Student: What surface does this antibody Fv cover on its target, a bacterial addiction module antidote protein of the HigA family?

Target: MSKSSTTTNGPVNRLPPVHPGEVLREELKERGLTASALSRALDVPVTRVTDVLNGRRGVTADTALRLARFFGGSPQFWLNLQQSHDLKVAEAKAGDVIRKRVRPAA

Starting Fv: VH: QVQLVQSGAEVKKPGSSVKVSCKASGYSIIFSIANWVRQAPGQGLEWMGRVLPLMELTDYAEKFKKRVTITADKSTSTAYMELSSLRSEDTAVYYCARQGVLEKYFSYWGQGTLVTVSS VL: EIVLTQSPDFQSVTPKEKVTITCSANSAVEAIYWYQQKPDQSPKLWVHGTSNLASGVPSRFSGSGSGTDFTLTINSLEAEDAATYYCHHMDDSLSTFGGGTKVEIK

Predicted starting complex, target first:
């Protein structure tokens, strides 16, 4: 999928940061899976799963590989979610300061 | 209960634009991928494009890339497809379809919206 | 870009006889999805992941195949099976349908 922001003429419609754990929580709800069942399927401690679900832990490369193996698809999907979340959080916290203090290279 | 309800039929003149809406209920639209598929009278299904609102990403079929814009509005749980520079061959039923973010198929479809392009 | 070619475009088949619909991809794909569409209705997911019947699909239907060649089979055609069947594939950026196979009762 590619970014489409270059051609829009309407108001910018920006979503707040969404932690990958929210996406995972929706997926578990839809499939009727518990965090405990998922942790067994992924072969990880349940706290690793619950920390991701509650937004206390990000999705690492190892977790992305396990999620993609179990659910299918690409581990890159989960890593892209993490990157998108982290960029939005960082932009909200420090974006104005960065633009003020860091100049573009020539 | 997942449901997709589309806006009503439209009659358009060549050269104009149409914007079809697709209201999702039973889930938040940002946690899925909204796809648009059309079907000209007596013809097959033709994928036009999709939006993943969660990541602000879109994909468009090459045929429509210059004329289609697909968007979503979180606050109303509604996806939109806008097709510009309409021609008579754009006369079709336009469907929205839900794809889960980890799915490679369309599990739920809207009822379809007939767009007729004629002089 | 994946191109899906369905064959035949049209079949008129005596009740209780076997129907075979083919879908050929121009390069290997992991799976094919099948949809049934009756006149004036939205398509319905019929087979997912090449061979898994969607909920409510009669056991007389089966899907099979791998690589570039896939089939949908109705082992004993019933009147209610008269419809158009579409194969479908998507990757991370693009989605495509076959041209459809219309099945009628002779």
């Amino acid at each position: 999928m590619s970014k489409s922001s270059t051609t829009t003429n309407g108001p910018v419609n920006r979503l707040p940061p969404v932690h990958p754990g929210e996406v995972l929580r929706e997926e578990l709800k839809e499939r009727g899976l518990t965090a405990s069942a998922l942790s067994r399927a992924l072969d990880v401690p349940v706290t690793r799963v619950t920390d991701v679900l509650n937004g206390r832990r990000g999705v690492t490369a190892d977790t992305a590989l396990r999620l993609a193996r179990f659910f299918g698809g690409s581990p890159q999907f989960w890593l892209n979610l993490q990157q998108s979340h982290d960029l939005k959080v960082a932009e909200a916290k420090a974006g104005d300061v960065i633009r003020k203090r860091v100049r573009p290279a020539a | 209960q997942v449901q997709l309800v589309q806006s009503g039929a439209e009659v358009k003149k060549p050269g104009s634009s149409v914007k079809v809406s697709c209201k999702a209920s039973g889930y938040s639209i940002i946690f899925s991928i909204a796809n648009w598929v059309r079907q000209a009278p007596g013809q097959g299904l033709e994928w036009m494009g999709r939006v993943l609102p969660l990541m602000e990403l879109t994909d468009y079929a090459e045929k429509f890339k210059k004329r289609v814009t697909i968007t979503a509005d979180k606050s109303t749980s509604t996806a939109y497809m806008e097709l510009s520079s309409l021609r008579s061959e754009d006369t079709a039923v336009y469907y929205c379809a839900r794809q889960g973010v980890l799915e490679k198929y369309f599990s739920y479809w809207g009822q379809g919206t007939l767009v007729t392009v004629s002089s | 870009e994946i191109v899906l070619t369905q064959s035949p475009d049209f079949q008129s088949v005596t009740p209780k006889e076997k129907v075979t619909i083919t879908c050929s991809a121009n390069s290997a794909v992991e799976a094919i999805y099948w949809y049934q569409q009756k006149p004036d209705q939205s398509p319905k997911l019929w087979v997912h992941g090449t061979s898994n019947l969607a909920s409510g699909v009669p056991s007389r239907f089966s899907g099979s195949g791998s690589g570039t060649d896939f089939t949908l089979t109705i082992n004993s055609l019933e009147a209610e099976d008269a419809a158009t069947y579409y194969c479908h594939h998507m990757d991370d950026s693009l989605s495509t349908f076959g041209g459809g196979t219309k099945v009628e009762i002779k």

Tutor: It covers a mostly helical face of hydrophobic and charged residues, plus a loop near the N-terminus. The structures and binding effects here are all predictions, and none of these antibodies has been made or tested. HC and LC denote the binder's heavy and light chains, each numbered sequentially.

Student: With the starting Fv as the baseline, what does HC Leu102Lys in CDR-H3 do?

Tutor: It is predicted to weaken binding greatly. Leucine rests against the target's Glu27, Phe71, Phe77 and Trp78, whereas the lysine mutant cannot be placed reliably. Burying a charge among those aromatic rings is probably costly.

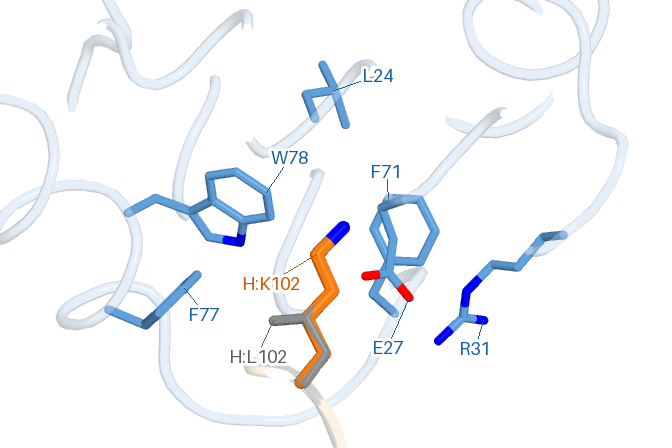
HC Leu102Lys overlaid on the baseline pose, with the old side chain gray, the new one orange, and target residues including Phe71, Phe77 and Trp78 blue. These views use one predicted model apiece and draw its polar contacts as dashes; only those that persist from model to model count as bonds in the text.

Student: And HC Phe31Glu, in CDR-H1?

Tutor: That mutant comes out far behind in the prediction. Phenylalanine lies against the target's Glu22, Val23 and Glu26. No dependable pose emerges with glutamate, which removes the ring and may be repelled by the two acidic residues.

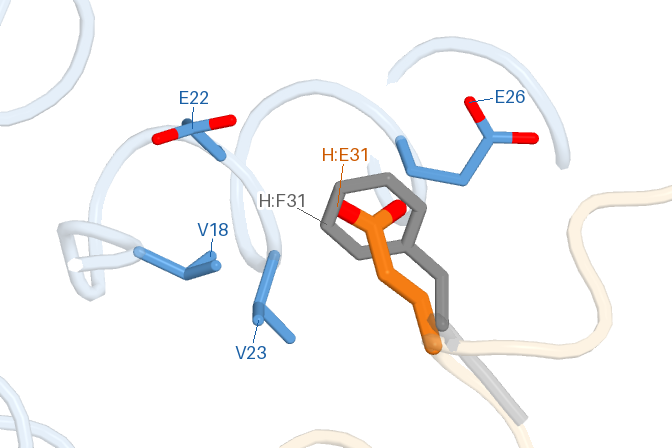
HC Phe31Glu with target Glu22, Val23 and Glu26.

Student: What about HC Leu102Thr?

Tutor: The predicted effect is negative. Threonine hydrogen-bonds to the target's Glu27 and Arg31 and still touches Phe71, but gives up Phe77 and Trp78. HC Glu56 also loses its hydrogen bond to the backbone of target Leu15. The new polar bonds apparently cannot repay those losses.

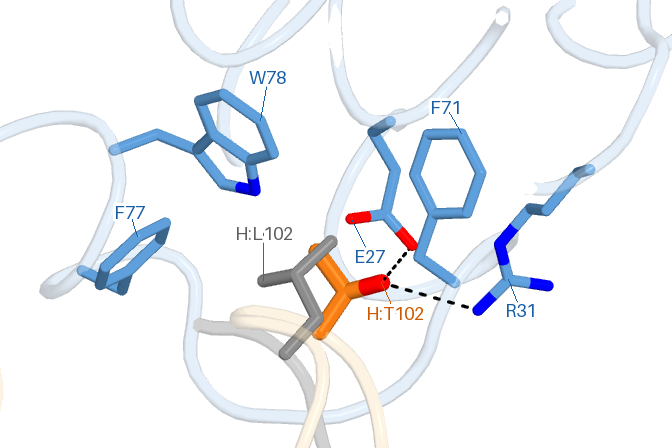
HC Leu102Thr with target Glu27, Arg31, Phe71, Phe77 and Trp78.

Student: How does HC Leu102Pro fare?

Tutor: It is predicted to be very damaging. Leucine's fit against the aromatic cluster gives way to an uncertain pose. Proline is nonpolar, but it may reach too short a distance or distort the loop.

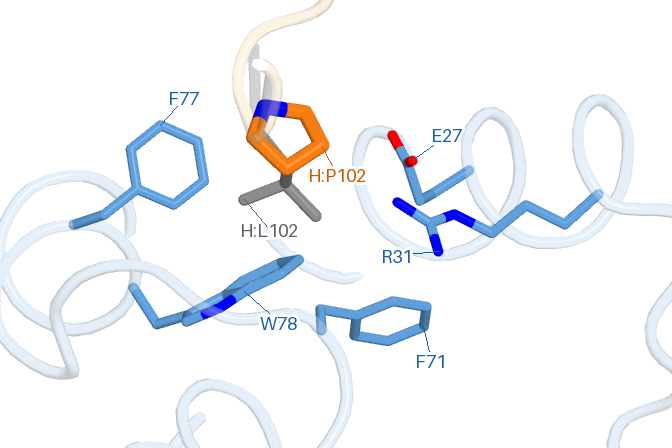
HC Leu102Pro overlaid on the baseline pose, with target Phe71, Phe77 and Trp78.

Student: And HC Leu102Gly?

Tutor: This is predicted to impair binding severely, and the mutant has no trustworthy placement. Glycine offers no side chain to cover the rings that leucine touches, and it may also loosen the loop.

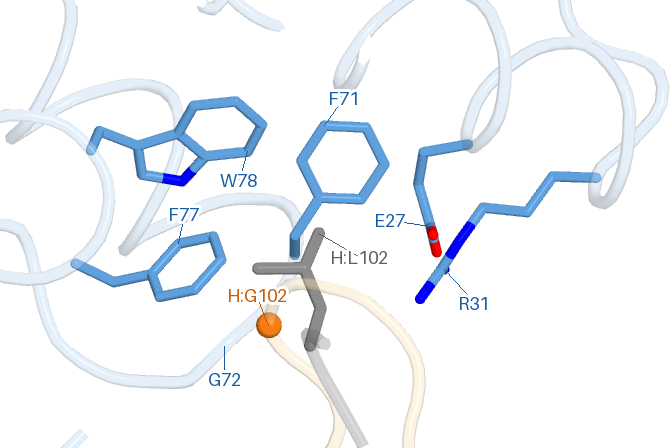
HC Leu102Gly with target Phe71, Phe77 and Trp78.

Student: What happens with HC Thr58Asn, in CDR-H2?

Tutor: It is predicted to be tolerated, without gain, so the baseline stays. Threonine has no consistent target contact, and asparagine only grazes target Pro11. Although the pose shifts, the position seems peripheral.

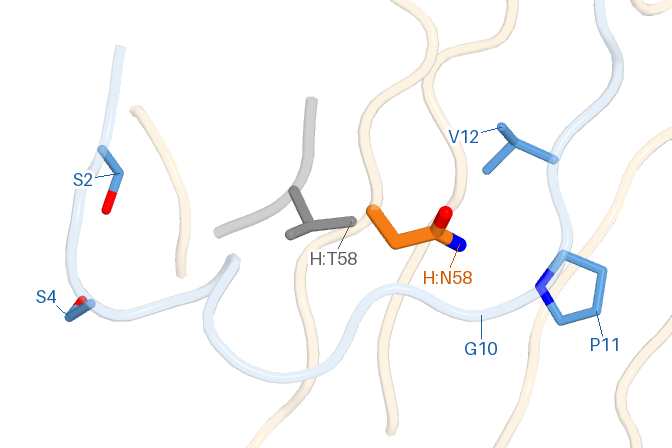
HC Thr58Asn with target Gly10, Pro11 and Val12.

Student: And HC Met55Ile, in the same loop?

Tutor: It comes out behind in the prediction. Methionine meets the target's Asn80 and Leu81, while isoleucine meets Leu81 and Ser84. The pose moves, and the hydrogen bond from HC Glu56 to target Leu15 disappears. Isoleucine branches right beside the backbone, which may fit poorly here.

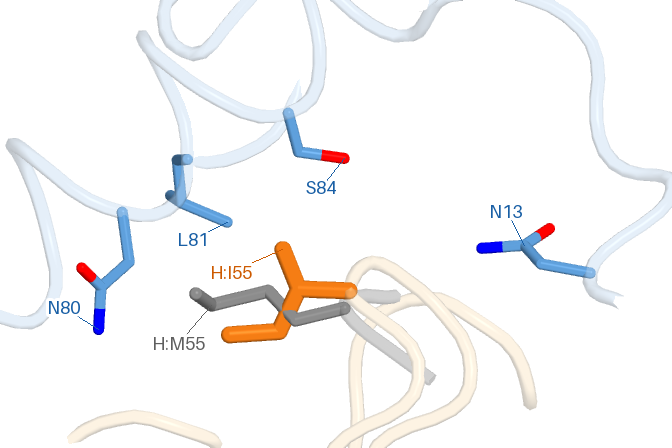
HC Met55Ile with target Asn80, Leu81 and Ser84.

Student: What does the neighboring substitution HC Leu54Gly do?

Tutor: Its predicted effect is strongly negative. Leucine sits on a hydrophobic patch formed by the target's Val18, Val23 and Leu81. With glycine the pose is unresolved, plausibly because nothing fills that space.

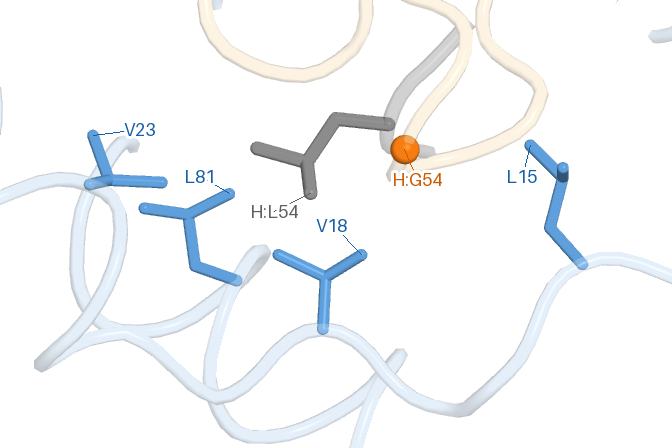
HC Leu54Gly with target Val18, Val23 and Leu81.

Student: How about HC Leu54Gln?

Tutor: It too is predicted to weaken binding sharply, and no convincing pose is found. Glutamine has roughly leucine's bulk, but its amide would probably shed water without finding hydrogen-bond partners on that greasy patch.

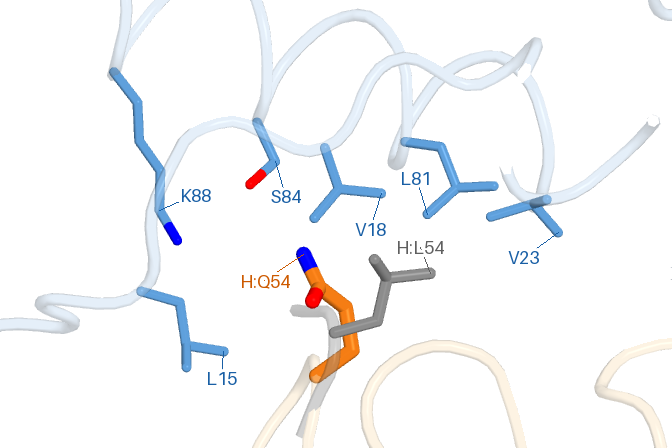
HC Leu54Gln with target Leu15, Val18, Val23 and Leu81.

Student: Back in CDR-H1, what about HC Phe31Tyr?

Tutor: It comes out about level in the prediction and is not kept. Tyrosine still lies against the target's Glu22 and Glu26, gaining a hydrogen bond to Glu22 while losing the Val23 contact. The two changes may cancel.

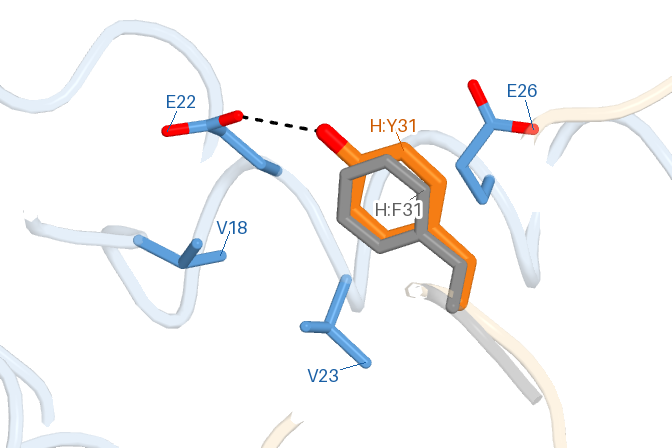
HC Phe31Tyr with target Glu22, Val23 and Glu26.

Student: And HC Met55Asn?

Tutor: The substitution is predicted to be highly damaging. No reliable arrangement replaces methionine's packing on the target's Asn80 and Leu81. Asparagine is probably too short and polar to cover that surface.

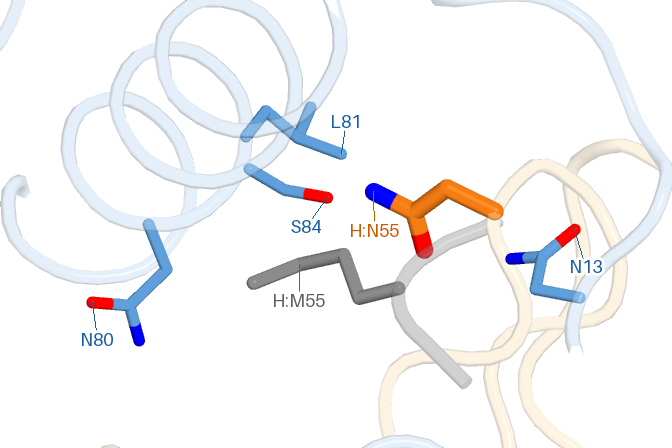
HC Met55Asn with target Asn80, Leu81 and Ser84.

Student: What does HC Ile33Arg in CDR-H1 do?

Tutor: The predicted effect is roughly neutral, leaving the starting Fv as the baseline. Neither side chain keeps steady contact with the target. HC Glu56 loses its hydrogen bond to target Leu15 here too, which suggests that this loss alone need not be costly.

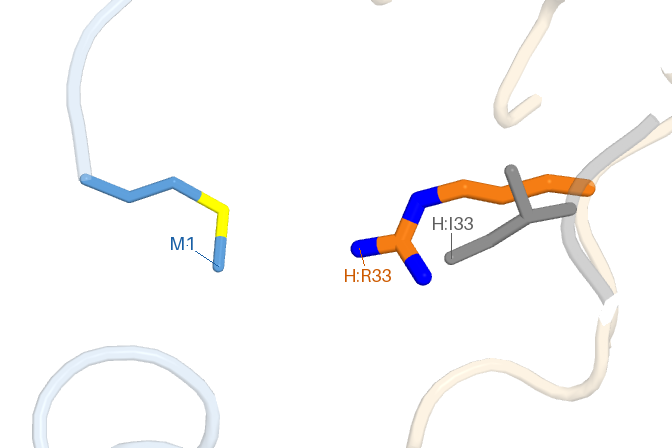
HC Ile33Arg with target Met1.

Student: How does HC Thr58Gln fare?

Tutor: Predicted binding is essentially unchanged, so threonine stays. Glutamine just brushes the target's Ser4 and Ser5, where threonine makes no lasting contact. So light a touch near the target's N-terminus probably adds little.

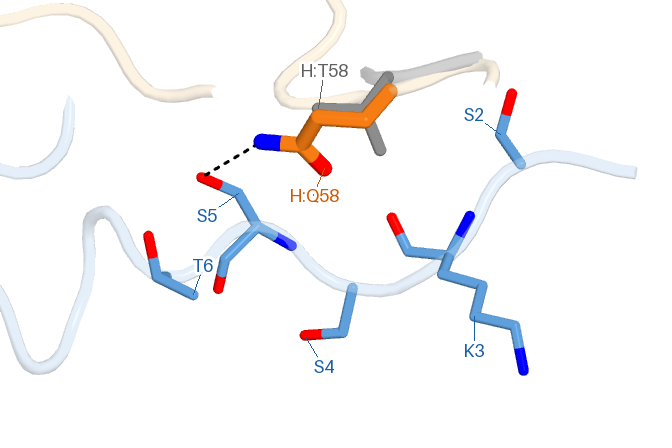
HC Thr58Gln with target Ser4 and Ser5.

Student: What about HC Leu54Val?

Tutor: This mutant comes out ahead in the prediction and becomes the baseline. Valine keeps the contact with target Leu81 but drops those with Val18 and Val23, so the contacts do not explain the gain. Unlike glycine or glutamine, it does preserve a hydrophobic side chain, which seems to be the requirement here.

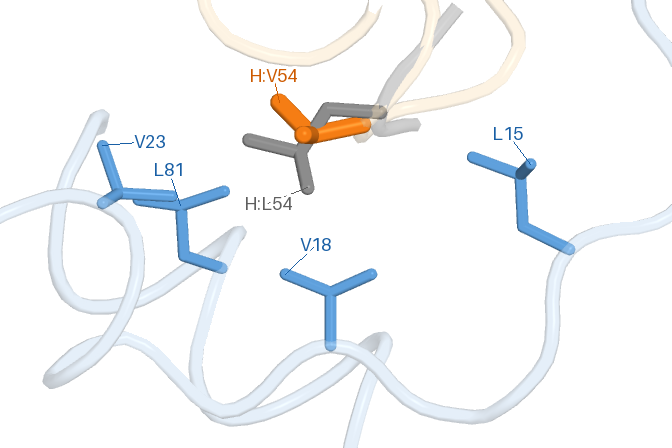
HC Leu54Val with target Val18, Val23 and Leu81.

Student: And HC Met55Leu, on that baseline?

Tutor: It is predicted to strengthen binding and is carried forward. Leucine retains the target's Asn80 and Leu81 and adds Phe77, part of the aromatic cluster that CDR-H3 touches. The contrast with isoleucine suggests that shape matters as well as hydrophobicity, although that mutant has leucine rather than valine at HC position 54.

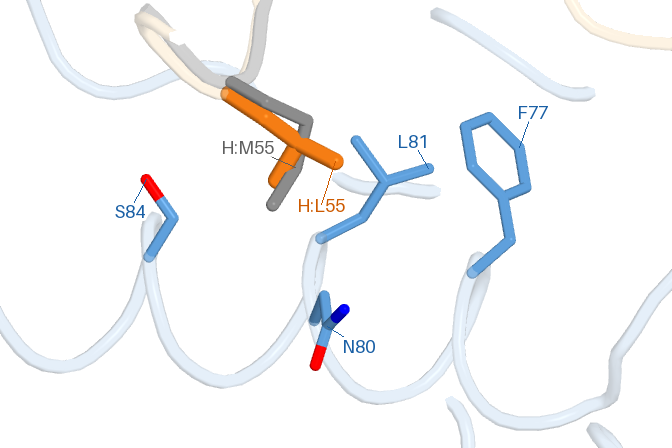
HC Met55Leu with target Phe77, Asn80 and Leu81.

Student: Which design is best overall?

Tutor: HC Leu54Val/Met55Leu, with the LC unchanged. It comes out far ahead of the start in the prediction, with moderate confidence in the modelled interface.

Final Fv: VH: QVQLVQSGAEVKKPGSSVKVSCKASGYSIIFSIANWVRQAPGQGLEWMGRVLPVLELTDYAEKFKKRVTITADKSTSTAYMELSSLRSEDTAVYYCARQGVLEKYFSYWGQGTLVTVSS VL: EIVLTQSPDFQSVTPKEKVTITCSANSAVEAIYWYQQKPDQSPKLWVHGTSNLASGVPSRFSGSGSGTDFTLTINSLEAEDAATYYCHHMDDSLSTFGGGTKVEIK

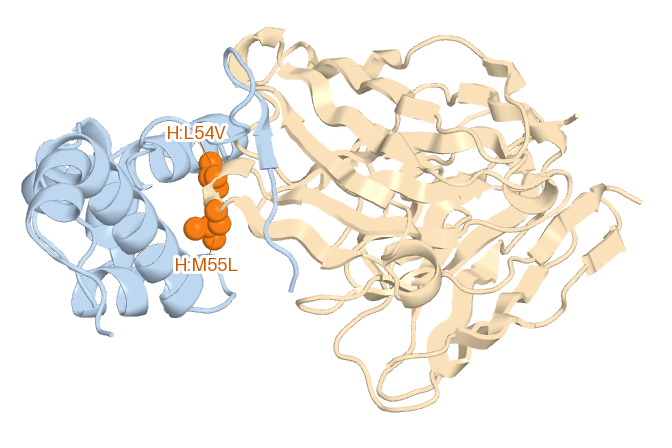
The whole final complex, with the target pale blue, the binder pale orange, and HC Val54 and Leu55 as orange spheres.

Student: So what does this target want from a binder?

Tutor: The predictions favor a hydrophobic core supplied by the HC. That means Leu102 on the target's Phe71, Phe77 and Trp78, a compact Val54 on target Leu81, and Leu55 spanning target Phe77, Asn80 and Leu81. They also favor an aromatic ring, phenylalanine or tyrosine, at HC position 31.

Around that core, HC Ile30 and framework Lys74 touch target Leu15, and HC Val101 touches target Glu27 and Phe77. HC Glu56, Arg98 and Glu103 form salt bridges with the target's Lys88, Glu30 and Arg31, respectively, though no mutant isolates what these surrounding residues contribute.

On the HC, the predictions argue against lysine, threonine, proline or glycine at 102, glycine or glutamine at 54, asparagine or isoleucine at 55, and glutamate at 31. The substitutions at 33 and 58 make little predicted difference.